Designing an antibody against a Leucobacter AbiEi domain protein

The target is an AbiEi antitoxin C-terminal domain-containing protein from Leucobacter, and the sequence here may be just one domain of it. Its site is an arginine-rich surface formed by two helical stretches and the loop between them.

Target sequence: MRPVAWPETPRVRLSALAPWLEERYVAIGLTAAWVWGAARSPGDPLQCSTVGRKRPPARRAPGVAVHEHALAAADFVRIGRESVTTQMRTLCDLLRSAGTFGVESRVACRILLAREPGGRRTVQAALDAGSSRHRRIATARLASL

Starting antibody Fv: VH: EVQLQESGAELMKPGASVKISCKATGYTSTRLYIEWIKQRPGHSLEWIGEIDVEDGETYYNEKVKGKVTFTADASSNTAYMQLSSLTSEDSAVYYCARGLSYLDYWGQGTTLTVSS VL: DIELTQSPATLSVTPGDSVSLSCRASQSVHYLLHWYQQKSHESPRLLIKYASESVSGIPSRFSGSGSGTDFTLSINSVETEDFGVYFCQQGMGETLTFGGGTKLDIK

Computed backbone of the complex, before any changes:
Amino acid sequence: MRPVAWPETPRVRLSALAPWLEERYVAIGLTAAWVWGAARSPGDPLQCSTVGRKRPPARRAPGVAVHEHALAAADFVRIGRESVTTQMRTLCDLLRSAGTFGVESRVACRILLAREPGGRRTVQAALDAGSSRHRRIATARLASL
Amino acid sequence: EVQLQESGAELMKPGASVKISCKATGYTSTRLYIEWIKQRPGHSLEWIGEIDVEDGETYYNEKVKGKVTFTADASSNTAYMQLSSLTSEDSAVYYCARGLSYLDYWGQGTTLTVSS
Amino acid sequence: DIELTQSPATLSVTPGDSVSLSCRASQSVHYLLHWYQQKSHESPRLLIKYASESVSGIPSRFSGSGSGTDFTLSINSVETEDFGVYFCQQGMGETLTFGGGTKLDIK
């Protein structure tokens, strides 16, 4: 019988991203899904966002993609010294993604949806209250889960 | 509760243009999307397209490209639909409705008559 | 476009009867199928959302069922105020589409 590995919690996963987040960026997208245990990999490049509608720096660190997302205070949480989008915001962002809705994103969304106490209805309400970007496809993706 | 008020009935000649308005009032907890729907007498409902009133993004049914233009005034929560080069096929009732996946609030309809 | 086929085209009933109206989609719309009632000279009114979810202010005699491609609107004990045309609408595709309607008429 093999020993069980050390528990991987959101705190442990997010702290491992410190060299790239530098206490100033918020983990988003599939990187955030990985922090929450909903994805197998944090991704390459790691996905993060600035806060307060600040522009990404002109010079970017290797291995990280920095975006300018509109993040309200309720959209992310600080765990230790680093920040990540909430599970609800992470789910909504994955559903709205412009790129391919591939297997990893779909699996992440199913895991995050299964954890949401209000289920699809609550997620749909969050989509309806949020950004217009890709809203119709996000609704179709949610229904397909 | 959201209410949608459309502009009044229009009697137009072929070849003219007309602009129909849809003003939303009341509270909404969601982003305001206005869907435009056409209904000819004795026919079903036909979706024309949508506009996001906040940022002006539009999406048109391919069948009406070149016929219809949507605009919006976010400060007054008003959407507009302009129909150009009118023909008798454009005679219909035109509804606006607030769009989610479903259409929960409907305007009273604007009757357009194009007299050939 | 996702085509919605409603049947029957017309249904004549006596008040007090229970009826079922059918809507079939040309491809899966999951639960993104909604029902409307339109009375003469009125705007459509939302009756059922998401295939089976009730809408505030709608009498409980209206219910919906189905998923995927086959959907049903049921009216238990039809009342005289229920006569009119019933439409289904899908919100799955890039283009919203409506069924051709079912006219509920007095016998």

Binder residues carry H: for the heavy chain or L: for the light chain, target residues have no prefix, and numbering is sequential along each chain. All structures are computed, so every effect on binding is a prediction rather than a measurement.

At the start, H:Glu35 and H:Glu50 form salt bridges with Arg135 and Arg136. Other heavy-chain residues meet Asp128 and Ser132, while the light chain's CDR-L1 loop rests around Ala143.

1. What happens when H:p.Leu100Thr is paired with L:p.Val29Ile? Predicted affinity is higher, and both mutations are carried forward. In CDR-H3, threonine keeps leucine's contact with Asp128 and adds a hydrogen bond from its backbone to Arg136. H:Tyr33 also gains hydrogen bonds to the backbone of Gly130 and Ser131. Neither residue at L:29 touches the target steadily, so threonine is the likelier contributor, though the pair does not prove it.

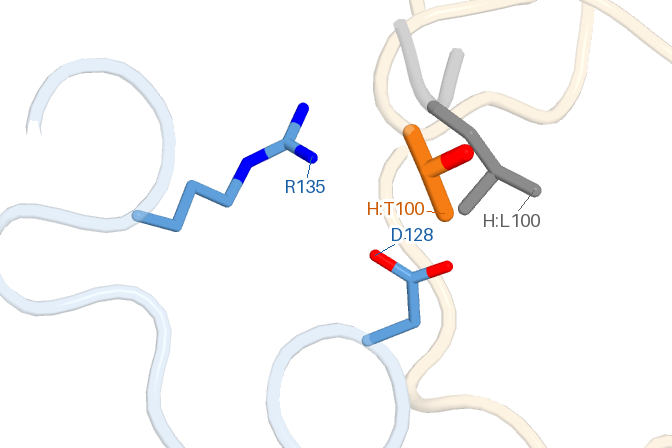
H:p.Leu100Thr is shown with the old side chain in gray, the new one in orange, and target residues Asp128 and Arg135 in blue. The close-ups each come from a single predicted structure, whose polar contacts are dashed; the text follows the consensus of the predictions, so the two can differ.

2. How does H:p.Thr100Ile compare with the best design so far? It comes out behind in the prediction, so threonine stays. Isoleucine still lies against Asp128, but the backbone hydrogen bond to Arg136 disappears. Leucine lacks that bond too, suggesting that a small polar side chain positions the loop better among these charged residues than a larger hydrophobic one.

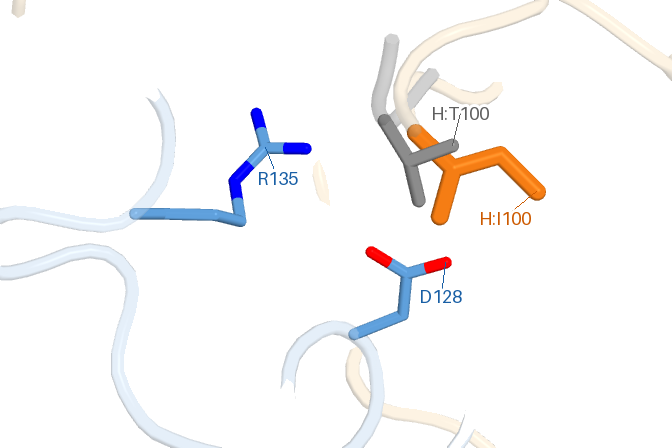
H:p.Thr100Ile is shown with Asp128 and Arg135.

3. What does L:p.Tyr50Ile do in CDR-L2? It is computed to be strongly unfavorable and is dropped. Tyrosine only grazes Gln124 and Asp128, and isoleucine makes no lasting target contact. So small a loss does not explain so large an effect, although the ring may help support neighboring binder loops.

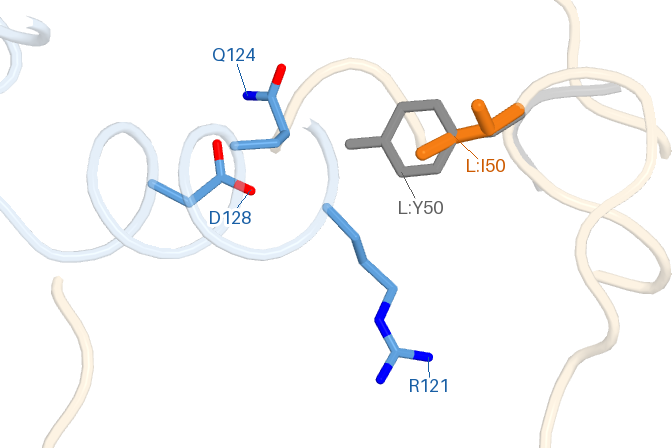
L:p.Tyr50Ile appears with Arg121, Gln124 and Asp128.

4. How does H:p.Tyr33Arg fare in CDR-H1? This variant comes out ahead in the prediction and becomes the best design so far. Tyrosine hydrogen-bonds to the backbone of Gly130, Ser131 and Ser132, whereas arginine bonds to the backbone of Asp128 and Gly130 and to the Ser132 side chain. Both lie against Arg135. Elsewhere, the H:Thr100 backbone gains a bond to Arg135, and H:Arg31 loses contact with Ser131. Arginine can donate hydrogen bonds in several directions, which plausibly outweighs the repulsion from nearby Arg135.

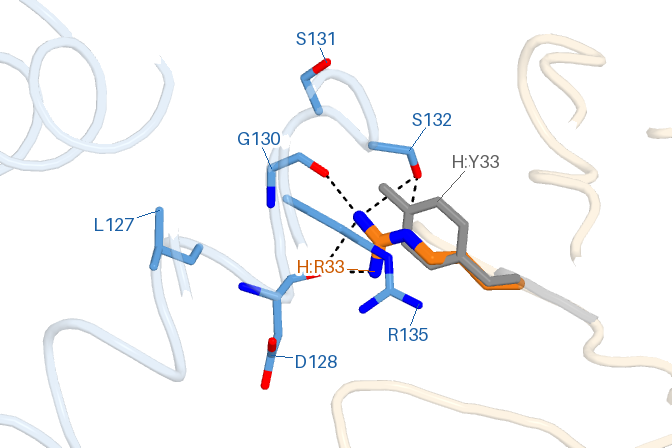
H:p.Tyr33Arg is shown with Asp128, Gly130, Ser131, Ser132 and Arg135.

5. What follows from combining H:p.Arg33Lys and H:p.Thr100Ser? Predicted affinity is lower, and neither is kept. Lysine preserves the bonds to the Asp128 and Gly130 backbone but loses the one to Ser132, while still holding a positive charge near Arg135. Serine keeps the Asp128 contact, and its backbone bonds to Arg136 instead of Arg135, which now bonds to the H:Gly99 backbone. H:Arg31 trades a bond to Gly130 for contact with Ala129. Lysine's narrower bonding reach may be the cost, but the mutations are not tested separately.

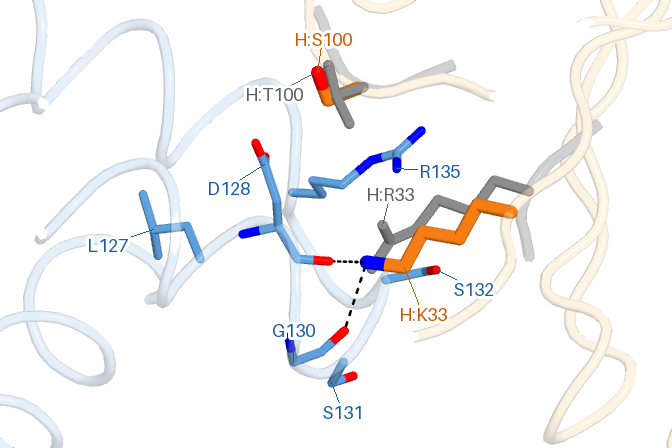
H:p.Arg33Lys and H:p.Thr100Ser appear with Asp128, Gly130, Ser132 and Arg135.

6. What is the effect of L:p.His30Tyr with L:p.Met92Arg? The pair is computed to be favorable and joins the best design so far. Tyrosine rests against Ala143 and Ser144, as histidine does. In CDR-L3, methionine's packing against Ala140 gives way to arginine's glancing contact with Arg136 and Ala140. The larger ring may cover the helix better, but the contacts neither explain the gain nor assign it to one mutation.

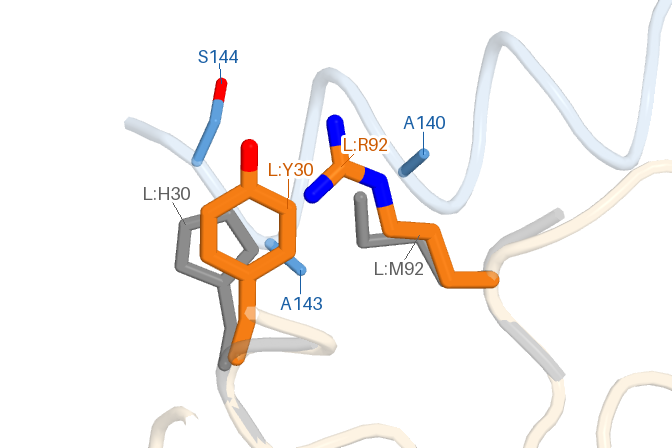
L:p.His30Tyr and L:p.Met92Arg are shown with Ala140, Ala143 and Ser144.

7. Where do H:p.Glu54Asp and H:p.Gly99Ser leave the design? Predicted affinity is about the same, and they are not adopted. Neither acid at H:54, in CDR-H2, has a steady target partner. Serine hydrogen-bonds to Arg135, which glycine only brushes, and H:Ser101 gains bonds to Gln124 and Asp128. These new bonds may simply repay the cost of taking polar groups out of water.

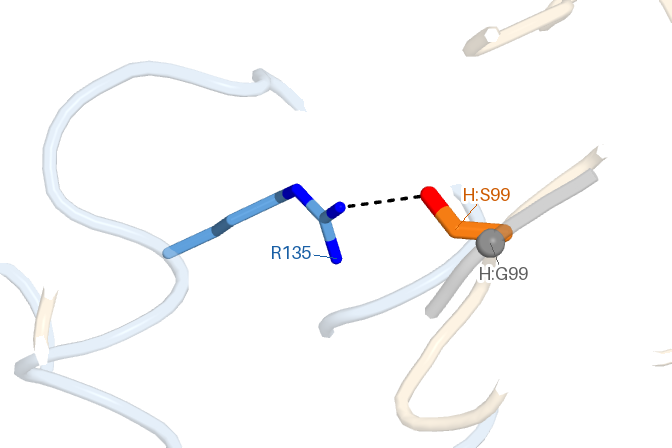
H:p.Gly99Ser is shown with Arg135.

8. How does the design respond to L:p.Tyr31Glu? Predicted affinity is much lower, so tyrosine remains. Its ring lies against Arg120 and Ala143, which glutamate hardly reaches, and H:Tyr59 also loses contact with Ser132. No salt bridge to Arg120 forms, suggesting that this spot needs a broad packing surface more than an opposite charge.

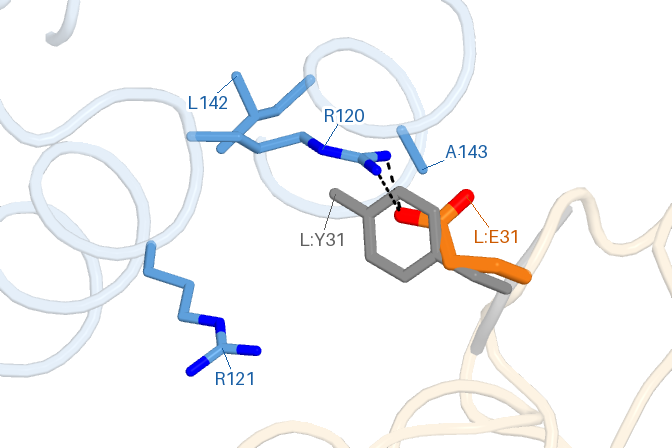
L:p.Tyr31Glu appears with Arg120, Arg121, Leu142 and Ala143.

9. What comes of H:p.Gly99Asp together with L:p.Tyr31Lys? The variant falls behind in the prediction and is set aside. Aspartate turns glycine's faint contact into salt bridges with Arg135 and Arg136, and H:Ser101 gains bonds to Gln124 and Asp128. However, H:Thr100 loses its hold on Asp128 and Arg135, and lysine gives up tyrosine's packing against Arg120 and Ala143. Either loss could outweigh the new bridges.

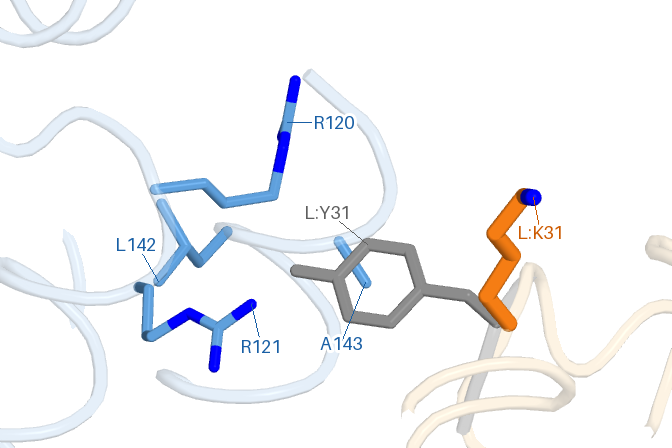
L:p.Tyr31Lys is shown with Arg120, Arg121, Leu142 and Ala143.

10. How do H:p.Arg33Phe and L:p.Arg92Tyr perform together? They are computed to be unfavorable, and both arginines stay. Phenylalanine still touches Ser132 and Arg135, but its ring cannot replace the hydrogen bonds to Asp128, Gly130 and Ser132. The H:Tyr59 contact with Ser132 and the H:Thr100 bond to Arg135 also vanish. These losses probably matter more than the relief from like-charge repulsion or the firmer contact of L:Tyr92 with Ala140.

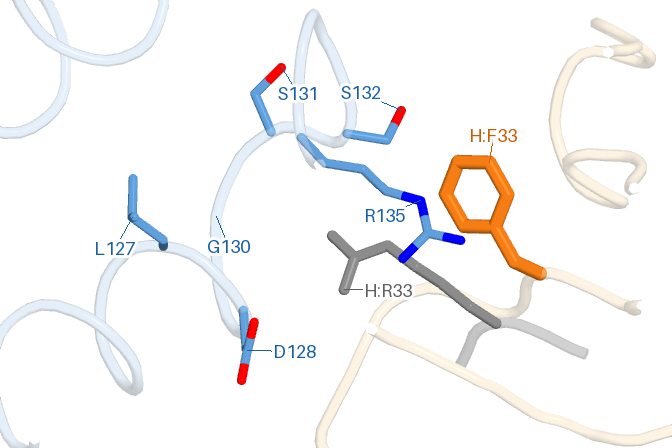
H:p.Arg33Phe appears with Asp128, Gly130, Ser132 and Arg135.

11. What results from H:p.Ser101Asn plus L:p.Tyr30Glu? The variant comes out roughly level in the prediction, and the best design so far stands. Asparagine skims Arg135, as serine does, and also Thr139. Glutamate keeps the Ala143 contact but loses Ser144, while L:Arg92 settles against Ala140. Both positions may be tolerant, unless opposing effects cancel.

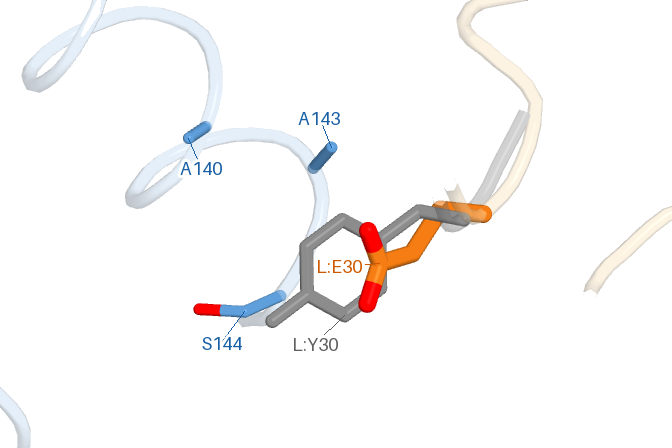
L:p.Tyr30Glu is shown with Ala140, Ala143 and Ser144.

12. What happens with L:p.Tyr31Phe and L:p.Gly93Asn? Predicted affinity is far lower, and both are discarded. Phenylalanine retains the packing against Arg120 and Ala143, and asparagine, like glycine, only brushes Arg136. H:Tyr59 loses its Ser132 contact, but the contacts hardly account for the size of the drop. Tyrosine's hydroxyl, glycine's flexibility in CDR-L3, or both may matter.

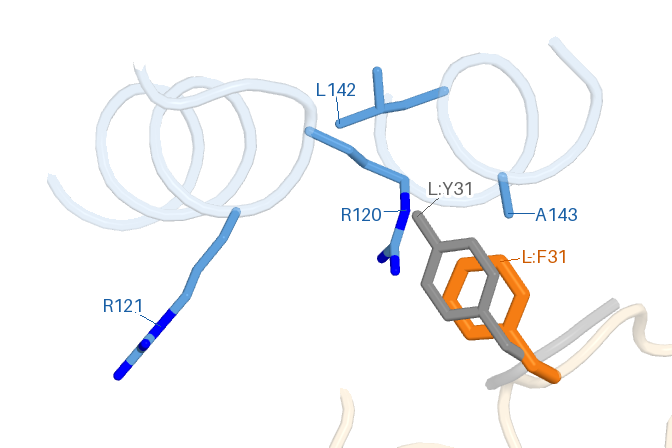
L:p.Tyr31Phe appears with Arg120, Arg121, Leu142 and Ala143.

13. How does H:p.Arg33Lys fare alongside H:p.Gly99Asp? The combination is computed to be unfavorable and is not kept. Lysine again loses the Ser132 bond. Aspartate again bridges to Arg135 and Arg136, with H:Ser101 engaging Gln124 and Asp128 as H:Thr100 releases Asp128 and Arg135. Seeing this exchange in both H:Asp99 variants suggests that the acid rearranges CDR-H3, although its effect alone is unknown.

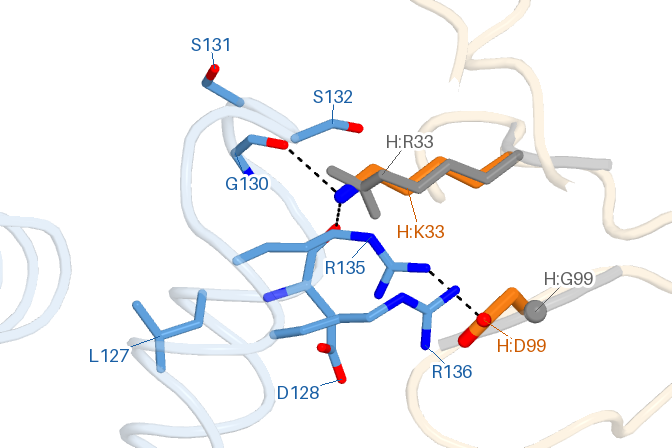
H:p.Arg33Lys and H:p.Gly99Asp are shown with Asp128, Gly130, Ser132, Arg135 and Arg136.

14. What do L:p.Tyr30Asp and L:p.Tyr31Arg do together? They come out far behind in the prediction and are rejected. Charged side chains replace the rings that cover Arg120, Ala143 and Ser144. The complex cannot be modeled reliably, so the new contacts are unknown, but the result fits the other variants that remove L:Tyr31.

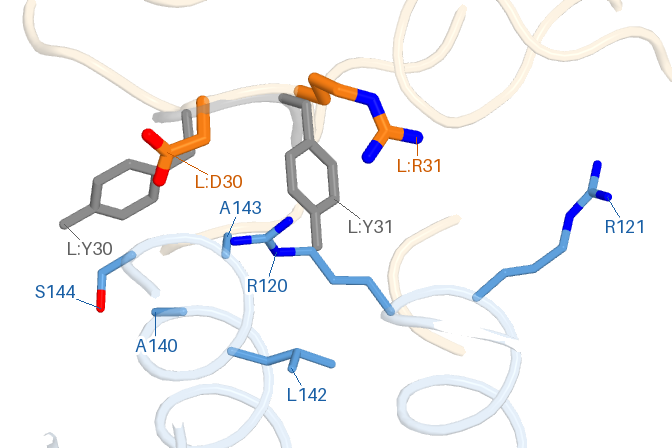
L:p.Tyr30Asp and L:p.Tyr31Arg appear with Arg120, Ala140, Ala143 and Ser144.

The best design overall is variant 6, which carries H:p.Tyr33Arg, H:p.Leu100Thr, L:p.Val29Ile, L:p.His30Tyr and L:p.Met92Arg. Its predicted affinity is much higher than the starting design's, and its interface is modeled with confidence.

Final sequences: VH: EVQLQESGAELMKPGASVKISCKATGYTSTRLRIEWIKQRPGHSLEWIGEIDVEDGETYYNEKVKGKVTFTADASSNTAYMQLSSLTSEDSAVYYCARGTSYLDYWGQGTTLTVSS VL: DIELTQSPATLSVTPGDSVSLSCRASQSIYYLLHWYQQKSHESPRLLIKYASESVSGIPSRFSGSGSGTDFTLSINSVETEDFGVYFCQQGRGETLTFGGGTKLDIK

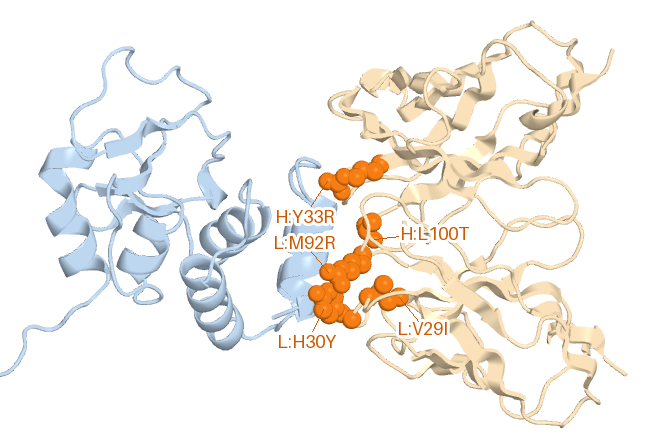
The whole final complex shows the target in pale blue and the binder in pale orange, with side chains that differ from the start as orange spheres.

Against the target's loop and the arginines that follow it, the predictions favor a polar heavy-chain surface. Arginine at H:33 bonds to Asp128, Gly130 and Ser132, while a small polar threonine at H:100 touches Asp128 and offers its backbone to Arg135. H:Glu35 and H:Glu50 pair with Arg135 and Arg136, H:Asp52 bonds to Ser132, and L:Glu53 pairs with Arg121, though no variant tests these acids.

Around Ala143, the predictions favor light-chain packing, especially tyrosine at L:31, flanked by L:Leu32 and a seemingly more tolerant L:30. They also favor keeping L:Tyr50 despite its faint contacts. They argue against isoleucine at H:100 or L:50 and against charge at L:31. Less certainly, since the evidence comes from paired mutations, they discourage lysine or phenylalanine at H:33, replacing L:Gly93, and adding salt bridges at H:99 at the expense of existing contacts.